Engineer: The target is a DUF4911 domain-containing protein from Microbacteriaceae: MTRVFEVLIRGRMSPELSQALGGFTVQARPGGLTSILGPVDDQPRLLGLLGAFDELHIEVISVNPVPAPDPGSPGQGDAGASAPG

The starting antibody Fv, numbered sequentially along each chain, is: VH: QVQLKESGPDLVQPSQTLSLTCTVSGFSLTSYSVHWVRQPPGKGLEWVGTLLTDGNTYYNSALKSRLSISRDTSKNQVFLKLSSLETEDTAMYYCTRDAKPFIYDYDMAYWGQGTSVTVSS VL: DIQMTQTTSSLSASLGDRVTFSCRASQDIYKNLNWYQQKPDGTVKLLIFYADKLQSGVPSRFSGSGSGTDYSLTIANLEQEDFATYFCQQTDTDSLTFGSGTKLEIK

Folding the sequences together gives this model.
Amino acid sequence: MTRVFEVLIRGRMSPELSQALGGFTVQARPGGLTSILGPVDDQPRLLGLLGAFDELHIEVISVNPVPAPDPGSPGQGDAGASAPG
Amino acid sequence: QVQLKESGPDLVQPSQTLSLTCTVSGFSLTSYSVHWVRQPPGKGLEWVGTLLTDGNTYYNSALKSRLSISRDTSKNQVFLKLSSLETEDTAMYYCTRDAKPFIYDYDMAYWGQGTSVTVSS
Amino acid sequence: DIQMTQTTSSLSASLGDRVTFSCRASQDIYKNLNWYQQKPDGTVKLLIFYADKLQSGVPSRFSGSGSGTDYSLTIANLEQEDFATYFCQQTDTDSLTFGSGTKLEIK
């Protein structure tokens, strides 16, 4: 079902931090939140990310598997970005 | 030890430009956002504007046409300029810093002591 | 801009009392709500962030709650140092706004 996980944090990323998170997809969310998306096979990087956020005292709201974001590709079929749970 | 200290004139005349300096220590202006907040006598706190880590700004819409916030990162200084002063600009002016680096959550965890500005003819 | 309303301008209470401050936003702010204490000498301290998270160094008798548009600050077992003015602030947008404040006075 989902092939990525989402780390949802409180706050908007500075450009400097966004650039340091190369290899993750970083998206702004309503309510001043930031979504950081990574593949499920990258568990060591997820743990490293959470450790870095903990060191910076960045508030992690949730860590959940999510549908992959819609890259504008038609016909993916089973998980539209427009129909989140 | 994080410190912020406001300085500038305590008495200015209407129509002049107010120039305030916030001198910071214990952190880098490229790592944390800094805010200006003011309080007119007997009234509440009013956000004036925000200087982000990259030097971009957000301004209170009521002040935006008269307001400029800038910095000199090498001198650890943030500047506030407010032109076309009115008596209603009389206030205590504070500079503040966010709690966390590189994240814009606007939790103003560190406050200067404030500097009093009177706009009077 | 999001308007923050603190309808009560002052509260009176005694040492040891429990008091609650109210704050209402003009729209959902998704718990992006802070509480500040201003002492009579003008010093300002952050107490609560993200509606209910206690700032480091703040006594546990302070607590925050709320969601959507309605938020509260509660002080249990009032102490002498708690007689001050309390402001809420929304941080949901890049145009920050404070409530008008509620002054806590000795009854």
């Amino acid at each position: 079902m989902t092939r990525v996980f989402e780390v949802l944090i409180r706050g908007r990323m500075s450009p400097e931090l966004s650039q340091a998170l190369g290899g993750f997809t970083v998206q702004a969310r309503p309510g001043g939140l930031t979504s950081i998306l990574g593949p499920v096979d990258d568990q060591p990087r997820l743990l490293g990310l959470l450790g870095a956020f903990d060191e910076l005292h960045i508030e992690v709201i949730s860590v959940n598997p999510v549908p992959a974001p819609d890259p504008g590709s038609p016909g993916q079929g089973d998980a539209g970005a427009s129909a989140p749970g | 030890q994080v410190q912020l200290k406001e300085s500038g004139p305590d008495l200015v005349q209407p129509s002049q430009t107010l120039s305030l300096t916030c001198t910071v220590s214990g952190f880098s202006l490229t790592s944390y956002s800094v805010h200006w907040v003011r309080q007119p006598p007997g009234k509440g706190l009013e956000w004036v504007g925000t200087l982000l880590t990259d030097g971009n700004t957000y301004y209170n819409s009521a002040l935006k046409s008269r307001l400029s916030i800038s910095r000199d990162t090498s001198k650890n200084q943030v500047f506030l300029k407010l032109s076309s002063l009115e008596t209603e600009d009389t206030a205590m002016y504070y500079c503040t810093r966010d709690a966390k680096p590189f994240i814009y959550d606007y939790d103003m965890a560190y406050w200067g002591q404030g500097t009093s500005v009177t706009v009077s003819s | 801009d999001i308007q923050m309303t603190q309808t009560t301008s002052s509260l009176s209470a005694s040492l040891g009392d429990r008091v609650t401050f109210s704050c209402r936003a003009s729209q959902d702010i998704y718990k992006n709500l802070n509480w500040y204490q201003q002492k009579p000498d003008g010093t300002v301290k952050l107490l609560i962030f993200y509606a209910d998270k206690l700032q480091s160094g703040v006594p546990s008798r302070f607590s925050g709650s709320g969601s959507g548009t309605d938020y509260s600050l509660t002080i249990a077992n009032l102490e002498q140092e708690d007689f001050a003015t309390y402001f809420c602030q929304q941080t949901d947008t890049d145009s920050l706004t404070f409530g008008s404040g509620t002054k806590l006075e000795i009854k």

Analyst: All structures and binding outcomes here are computed; none is measured.

Engineer: The first mutant is heavy-chain K100R + light-chain D94N. Lys100 lies against target His57 and Ile58, near the like-charged Arg10, and Asp94 salt-bridges target Arg12. Does binding increase, decrease or stay unchanged?

Analyst: It is predicted to stay about the same. Arg100 hydrogen-bonds to the target's His57 backbone, while Asn94 only grazes Arg12, and heavy-chain Asp105 loses its salt bridge to target Arg10. Gains and losses may cancel.

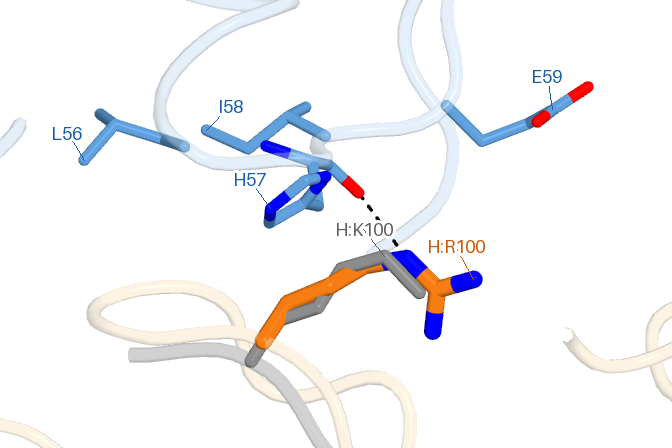
Heavy-chain K100R beside target His57 and Ile58, with the old side chain gray, the new one orange and target residues blue. In every panel, a dashed line is a polar contact in that particular model; the text counts only contacts that most of the models share.

Engineer: Heavy-chain Ile103, in CDR-H3, nestles among target Gly11, Met13, Leu17 and Ile58, and light-chain Asp92 makes a backbone hydrogen bond to target Arg12. Should heavy-chain I103V + light-chain D92E go into affinity maturation?

Analyst: No, it is predicted to undermine binding, and no reliable pose emerges. Valine may underfill that hydrophobic patch, but either substitution could be responsible.

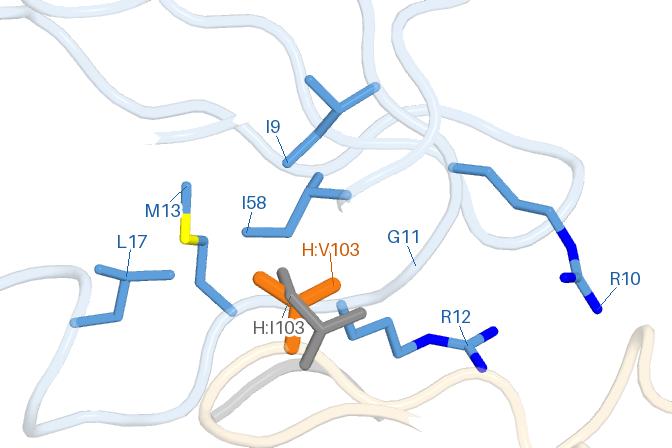
Heavy-chain I103V, overlaid on the earlier pose, near target Met13, Leu17 and Ile58.

Engineer: Heavy-chain Asp105 salt-bridges target Arg10, and light-chain Asn32 hydrogen-bonds to the target's Gly31 backbone. Would heavy-chain D105Q + light-chain N32T disrupt binding?

Analyst: No, it enhances predicted binding and becomes the working design. Gln105 only brushes Arg10 and Gly11, and Thr32 rests on Gly31. Meanwhile, heavy-chain Lys100 gains a hydrogen bond to the target's His57 backbone, and heavy-chain Tyr106 meets target Arg12. The benefit may come from CDR-H3 settling differently.

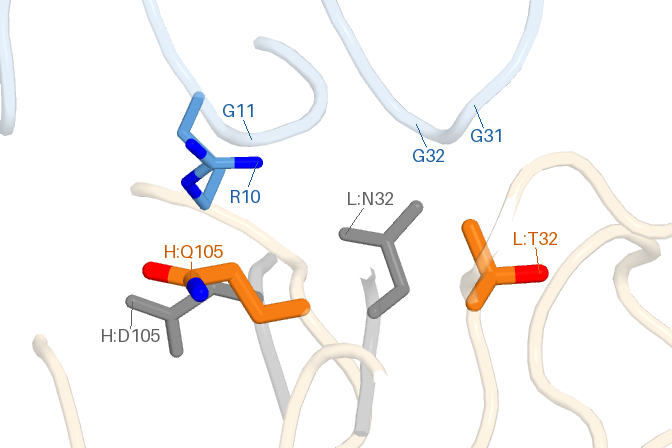
Heavy-chain D105Q and light-chain N32T near target Arg10, Gly11 and Gly31.

Engineer: Heavy-chain Tyr104 pairs backbones with target Arg12 and lies against Arg12, Ser14 and Pro15. Light-chain Thr32 touches target Gly31. Does heavy-chain Y104N + light-chain T32W strengthen the hold?

Analyst: No, modelled binding gets far weaker, with no dependable pose. Losing the tyrosine ring or crowding Gly31 with tryptophan could each explain it.

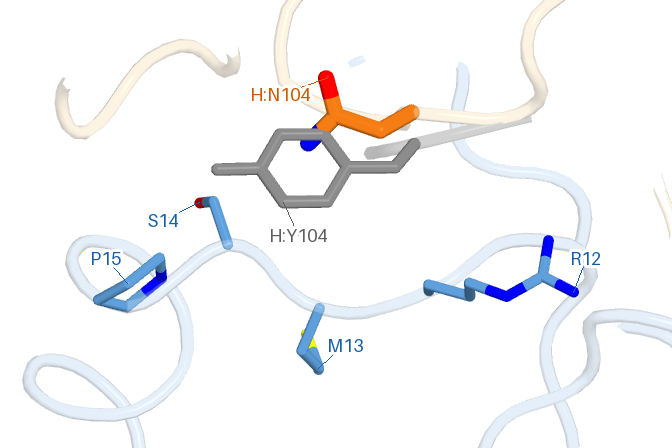
Heavy-chain Y104N, overlaid on the earlier pose, beside target Arg12, Ser14 and Pro15.

Engineer: Heavy-chain Tyr106 leans on target Arg12. Which binds more tightly, Y106F or the working design?

Analyst: Neither; the predictions look equivalent, so tyrosine stays. Phenylalanine keeps the Arg12 contact, suggesting that the ring suffices in this setting.

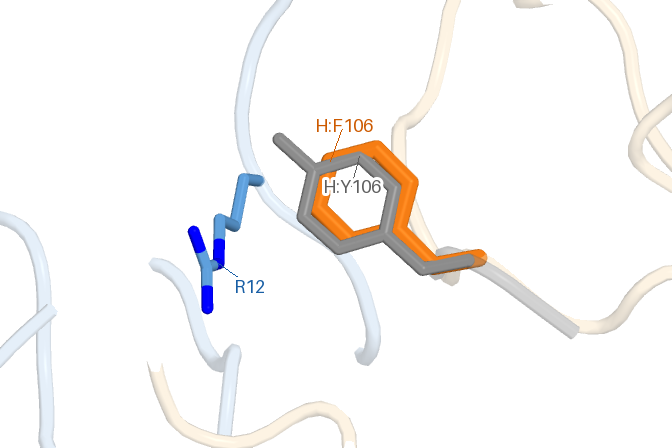
Heavy-chain Y106F beside target Arg12.

Engineer: Heavy-chain Asp54, in CDR-H2, touches target Pro15. What consequence does D54Y have?

Analyst: Predicted binding becomes weaker. Tyr54 reaches target Ser14, Glu16 and Leu17, but the pose shifts. Heavy-chain Thr53 loses its hydrogen bond to Glu16, and heavy-chain Phe102 its backbone bonding to Ser14. The ring is probably too bulky for the original fit.

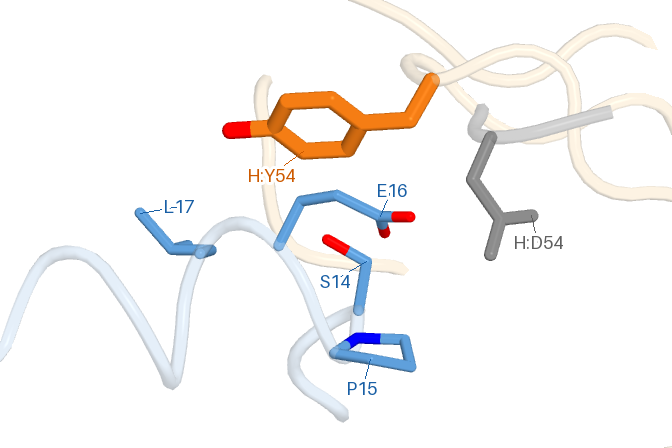
Heavy-chain D54Y near target Ser14, Pro15, Glu16 and Leu17.

Engineer: Heavy-chain Lys100 now hydrogen-bonds to the target's His57 backbone. How would you classify the effect of K100T?

Analyst: Essentially unchanged in the prediction, so lysine remains. Thr100 only skims target Leu56, His57 and Ile58, while heavy-chain Gln105 gains a hydrogen bond to the target's Arg10 backbone. The lysine's bond seems dispensable.

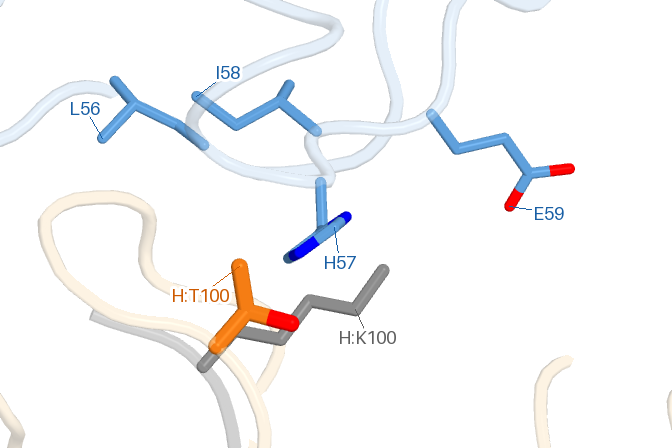
Heavy-chain K100T near target Leu56, His57 and Ile58.

Engineer: Heavy-chain Tyr104 still has its backbone bond to target Arg12 and its ring along Arg12, Ser14 and Pro15. Does Y104W belong in affinity maturation?

Analyst: No, it is expected to weaken binding. Tryptophan keeps the backbone bond and reaches target Met13 and Pro84, but leaves Pro15. Neighbouring heavy-chain Ile103 loses Met13 and Leu17, so the larger ring may unsettle the loop's hydrophobic packing.

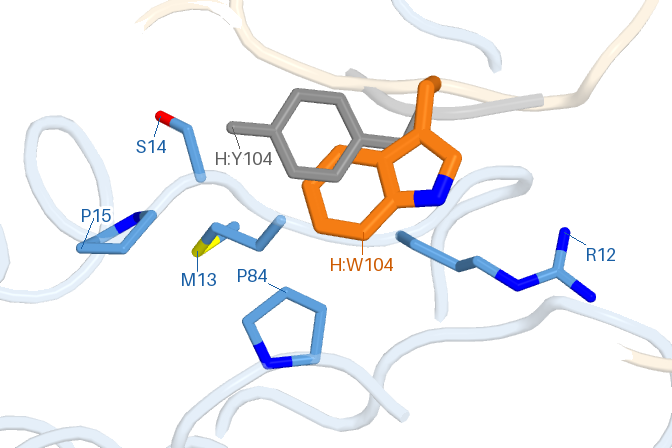
Heavy-chain Y104W near target Arg12, Met13, Ser14, Pro15 and Pro84.

Engineer: Take that same Tyr104 together with heavy-chain Tyr106, which also touches target Arg12. Would heavy-chain Y104N + Y106F disrupt binding?

Analyst: Yes, predicted binding is severely disrupted. Phe106 still meets Arg12, and Asn104 keeps the backbone bond, but its packing along the target loop disappears. Heavy-chain Phe102 also loses its backbone pairing with target Ser14. Since Y106F alone is neutral, the missing ring at 104 is the likely cause.

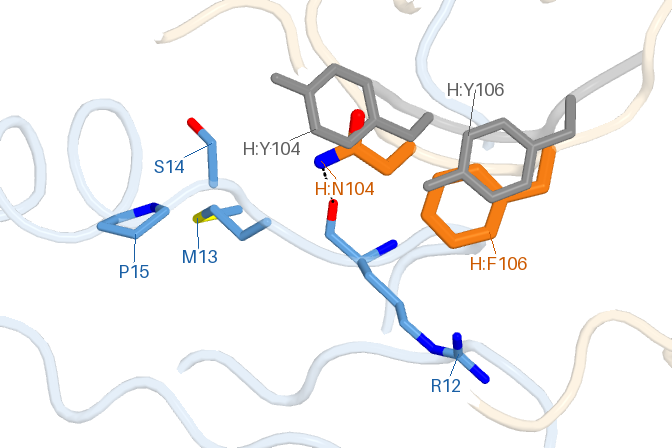
Heavy-chain Y104N + Y106F beside target Arg12, Ser14 and Pro15.

Engineer: Heavy-chain Phe102 hydrogen-bonds through its backbone to target Ser14. Does F102W strengthen the hold?

Analyst: No, modelled binding stays roughly where it was, and phenylalanine is kept. Trp102 preserves that bonding and touches target Glu16, Leu17 and Leu56, but heavy-chain Ile103 loses Leu17. The neighbours may simply trade contacts.

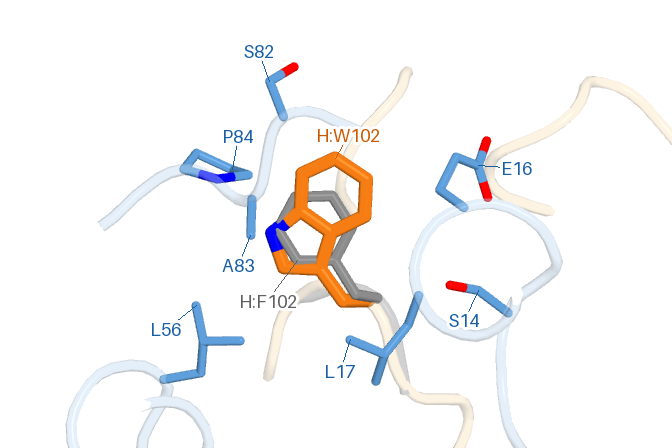
Heavy-chain F102W near target Ser14, Glu16, Leu17 and Leu56, with the old binder overlaid on the new pose.

Engineer: Heavy-chain Thr53 hydrogen-bonds to target Glu16. Which binds more tightly, T53D or the working design?

Analyst: The working design, by prediction. Asp53 hydrogen-bonds to target Ser14 instead and sits against Glu16. Putting a carboxylate beside that glutamate probably brings charge repulsion.

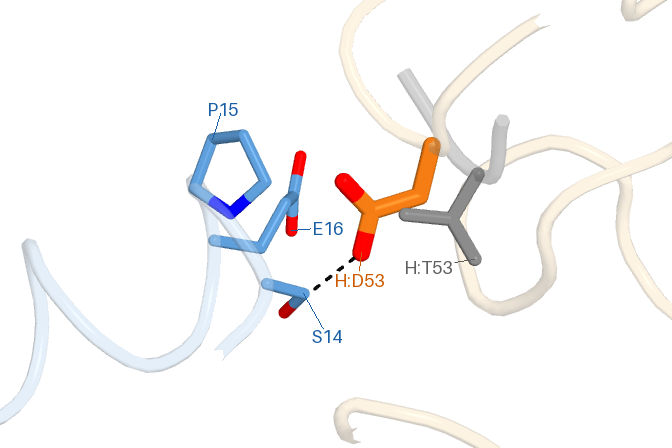
Heavy-chain T53D beside target Ser14, Pro15 and Glu16.

Engineer: Light-chain Asp92, in CDR-L3, has its backbone hydrogen bond to target Arg12. What does D92Y do to binding?

Analyst: Predicted binding becomes stronger, making this the working design. Tyr92 gives up that bond and lies against target Gly31, while heavy-chain Tyr58 gains a hydrogen bond to Arg12. Glycine leaves the backbone exposed, which plausibly suits a flat ring.

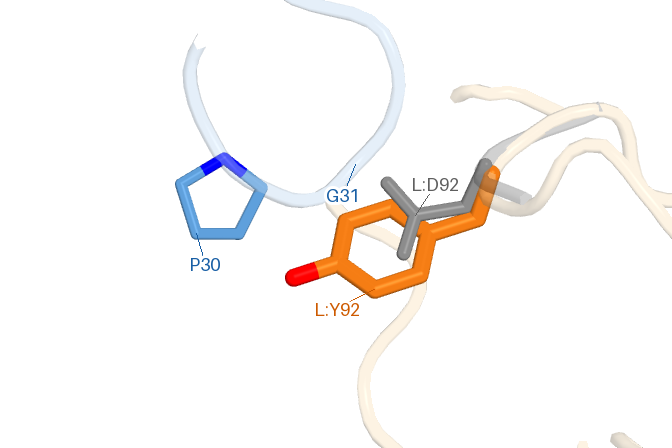
Light-chain D92Y near target Pro30 and Gly31, with the old binder overlaid on the new pose.

Engineer: Heavy-chain Thr53 still hydrogen-bonds to target Glu16, and light-chain Thr32 now hardly reaches target Gly31. Is binding increased, decreased or unchanged by heavy-chain T53S + light-chain T32N?

Analyst: Increased in the prediction, so both carry forward. Ser53 only grazes target Ser14 and Glu16, while the restored Asn32 hydrogen-bonds to the Gly31 backbone again. Heavy-chain Phe102 also gains target Leu56. The longer amide may be what helps, though neither substitution is tested alone.

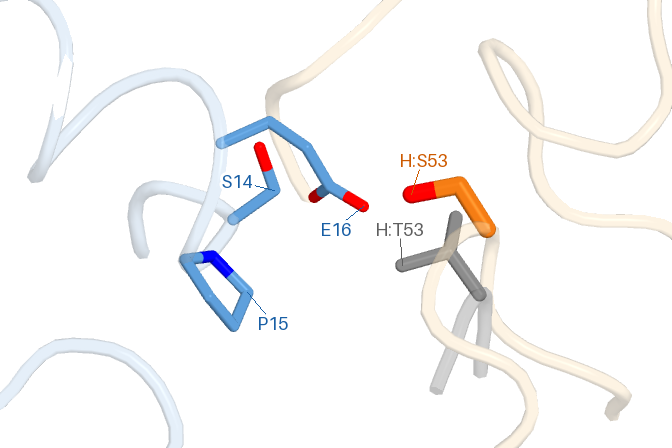
Heavy-chain T53S near target Ser14, Pro15 and Glu16.

Engineer: Heavy-chain Tyr58 now just brushes target Arg12, while heavy-chain Gln105 lies on target Arg10 and hydrogen-bonds to its backbone. Should heavy-chain Y58N + Q105L enter affinity maturation?

Analyst: No, it is predicted to undermine binding badly. Asn58 makes no lasting contact, and Leu105 touches Arg10 but its side chain cannot hydrogen-bond. Heavy-chain Tyr106 also loses a hydrogen bond to Arg12. Lost polar contacts are a plausible cause, but the blame cannot be divided between the substitutions.

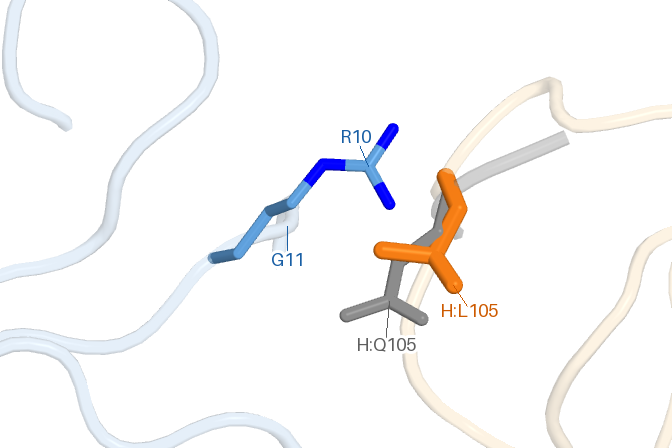
Heavy-chain Q105L beside target Arg10 and Gly11.

Engineer: Light-chain Tyr30 rests on target Gly31, and light-chain Tyr92 on Gly31 and Gly32. Would Y30L + Y92L disrupt binding?

Analyst: No, modelled binding looks undisturbed, and the tyrosines stay. Both leucines still touch Gly31, so this loop seems to accept nonpolar cover without needing aromatic rings.

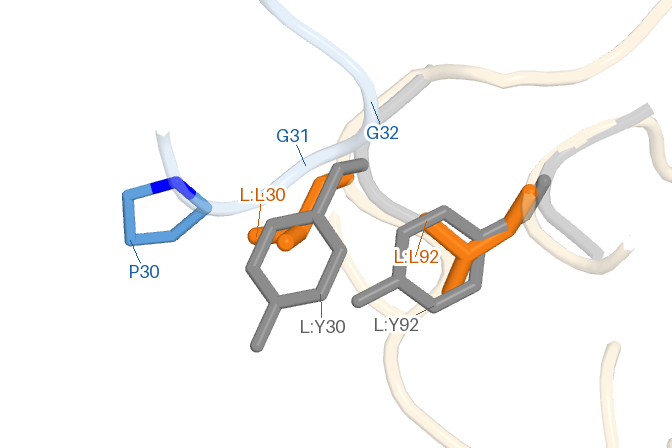
Light-chain Y30L + Y92L near target Pro30, Gly31 and Gly32.

Engineer: Heavy-chain Pro101 touches target Leu56, and light-chain Tyr50 lies against target Arg10. Does heavy-chain P101L + light-chain Y50F strengthen the hold?

Analyst: No, predicted binding gets weaker. Both new residues keep those contacts, but heavy-chain Lys100 loses its bond to the target's His57 backbone and heavy-chain Phe102 leaves Leu56. Proline may be holding CDR-H3 in shape, though this pair cannot establish that.

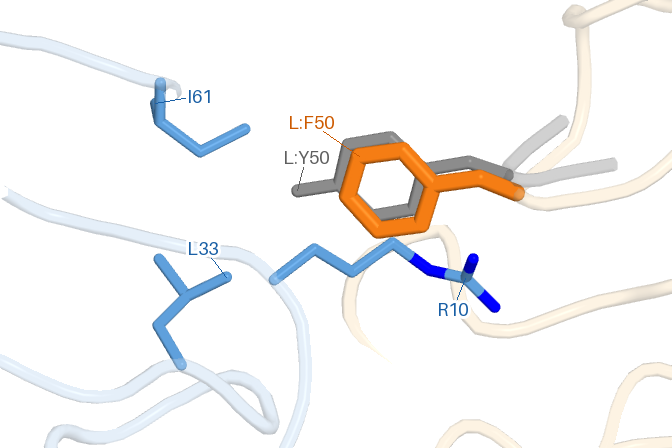
Light-chain Y50F near target Arg10, Leu33 and Ile61.

Engineer: Heavy-chain Thr57 has no stable target contact, and light-chain Tyr50 lies on target Arg10. Which binds more tightly, heavy-chain T57L + light-chain Y50F or the working design?

Analyst: Neither; they are predicted to be equivalent, so nothing changes. Leu57 makes no stable contact either, and Phe50 still meets Arg10. The hydroxyl appears unnecessary, which points toward P101L as the previous mutant's problem.

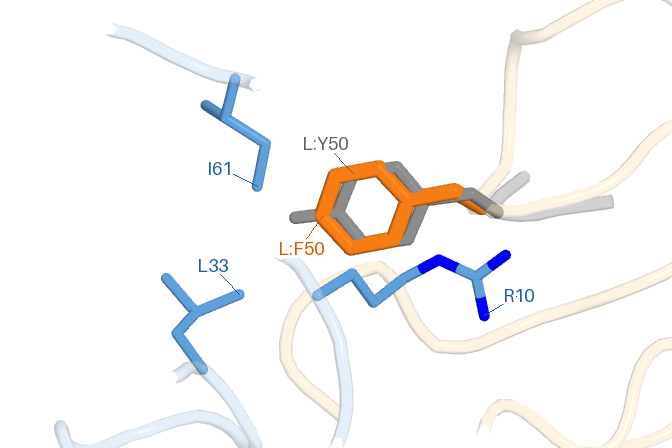
Light-chain Y50F alongside target Arg10, Leu33 and Ile61.

Engineer: Which design is best overall?

Analyst: The one carrying heavy-chain T53S + D105Q and light-chain D92Y, with light-chain Asn32 restored. It is predicted to bind far better than the start, with a confidently modelled interface.

Its sequence is: VH: QVQLKESGPDLVQPSQTLSLTCTVSGFSLTSYSVHWVRQPPGKGLEWVGTLLSDGNTYYNSALKSRLSISRDTSKNQVFLKLSSLETEDTAMYYCTRDAKPFIYQYDMAYWGQGTSVTVSS VL: DIQMTQTTSSLSASLGDRVTFSCRASQDIYKNLNWYQQKPDGTVKLLIFYADKLQSGVPSRFSGSGSGTDYSLTIANLEQEDFATYFCQQTYTDSLTFGSGTKLEIK

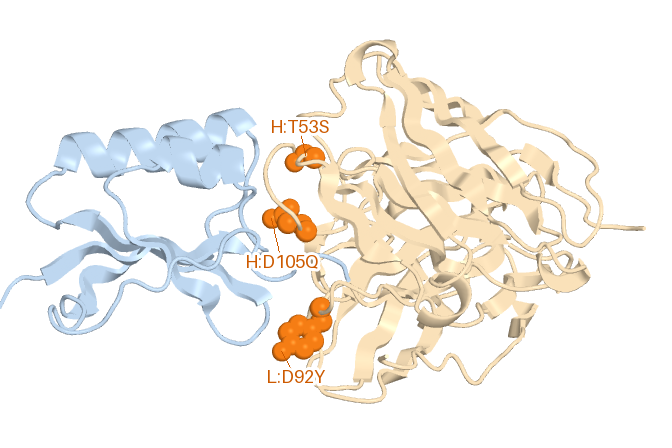
The final complex, with the target pale blue, the binder pale orange and side chains that differ from the start as orange spheres.

Engineer: What does this target want from a binder?

Analyst: The predictions favor a CDR-H3 that follows the target's Arg10 to Ser14 stretch, with backbone hydrogen bonds from heavy-chain positions 102 and 104. They prefer tyrosine at 104 and accept phenylalanine or tryptophan at 102. On evidence from paired substitutions, they also favor Pro101, Ile103 against target Ile9 and Ile58, and polar Gln105 at the Arg10 backbone. Heavy-chain 106 takes tyrosine or phenylalanine, and 100 is tolerant. Heavy-chain Asp107 and light-chain Asp94 salt-bridge target Arg10 and Arg12, although not every salt bridge appears necessary.

On the light chain, they favor tyrosine or leucine at 30 and 92 over target Gly31, probably asparagine at 32 to bond with its backbone, and tyrosine or phenylalanine at 50 against target Arg10.

They disfavor shrinking or enlarging heavy-chain Tyr104, a bulky ring at heavy-chain 54, and negative charge at heavy-chain 53, where a small neutral side chain better suits the target's Glu16.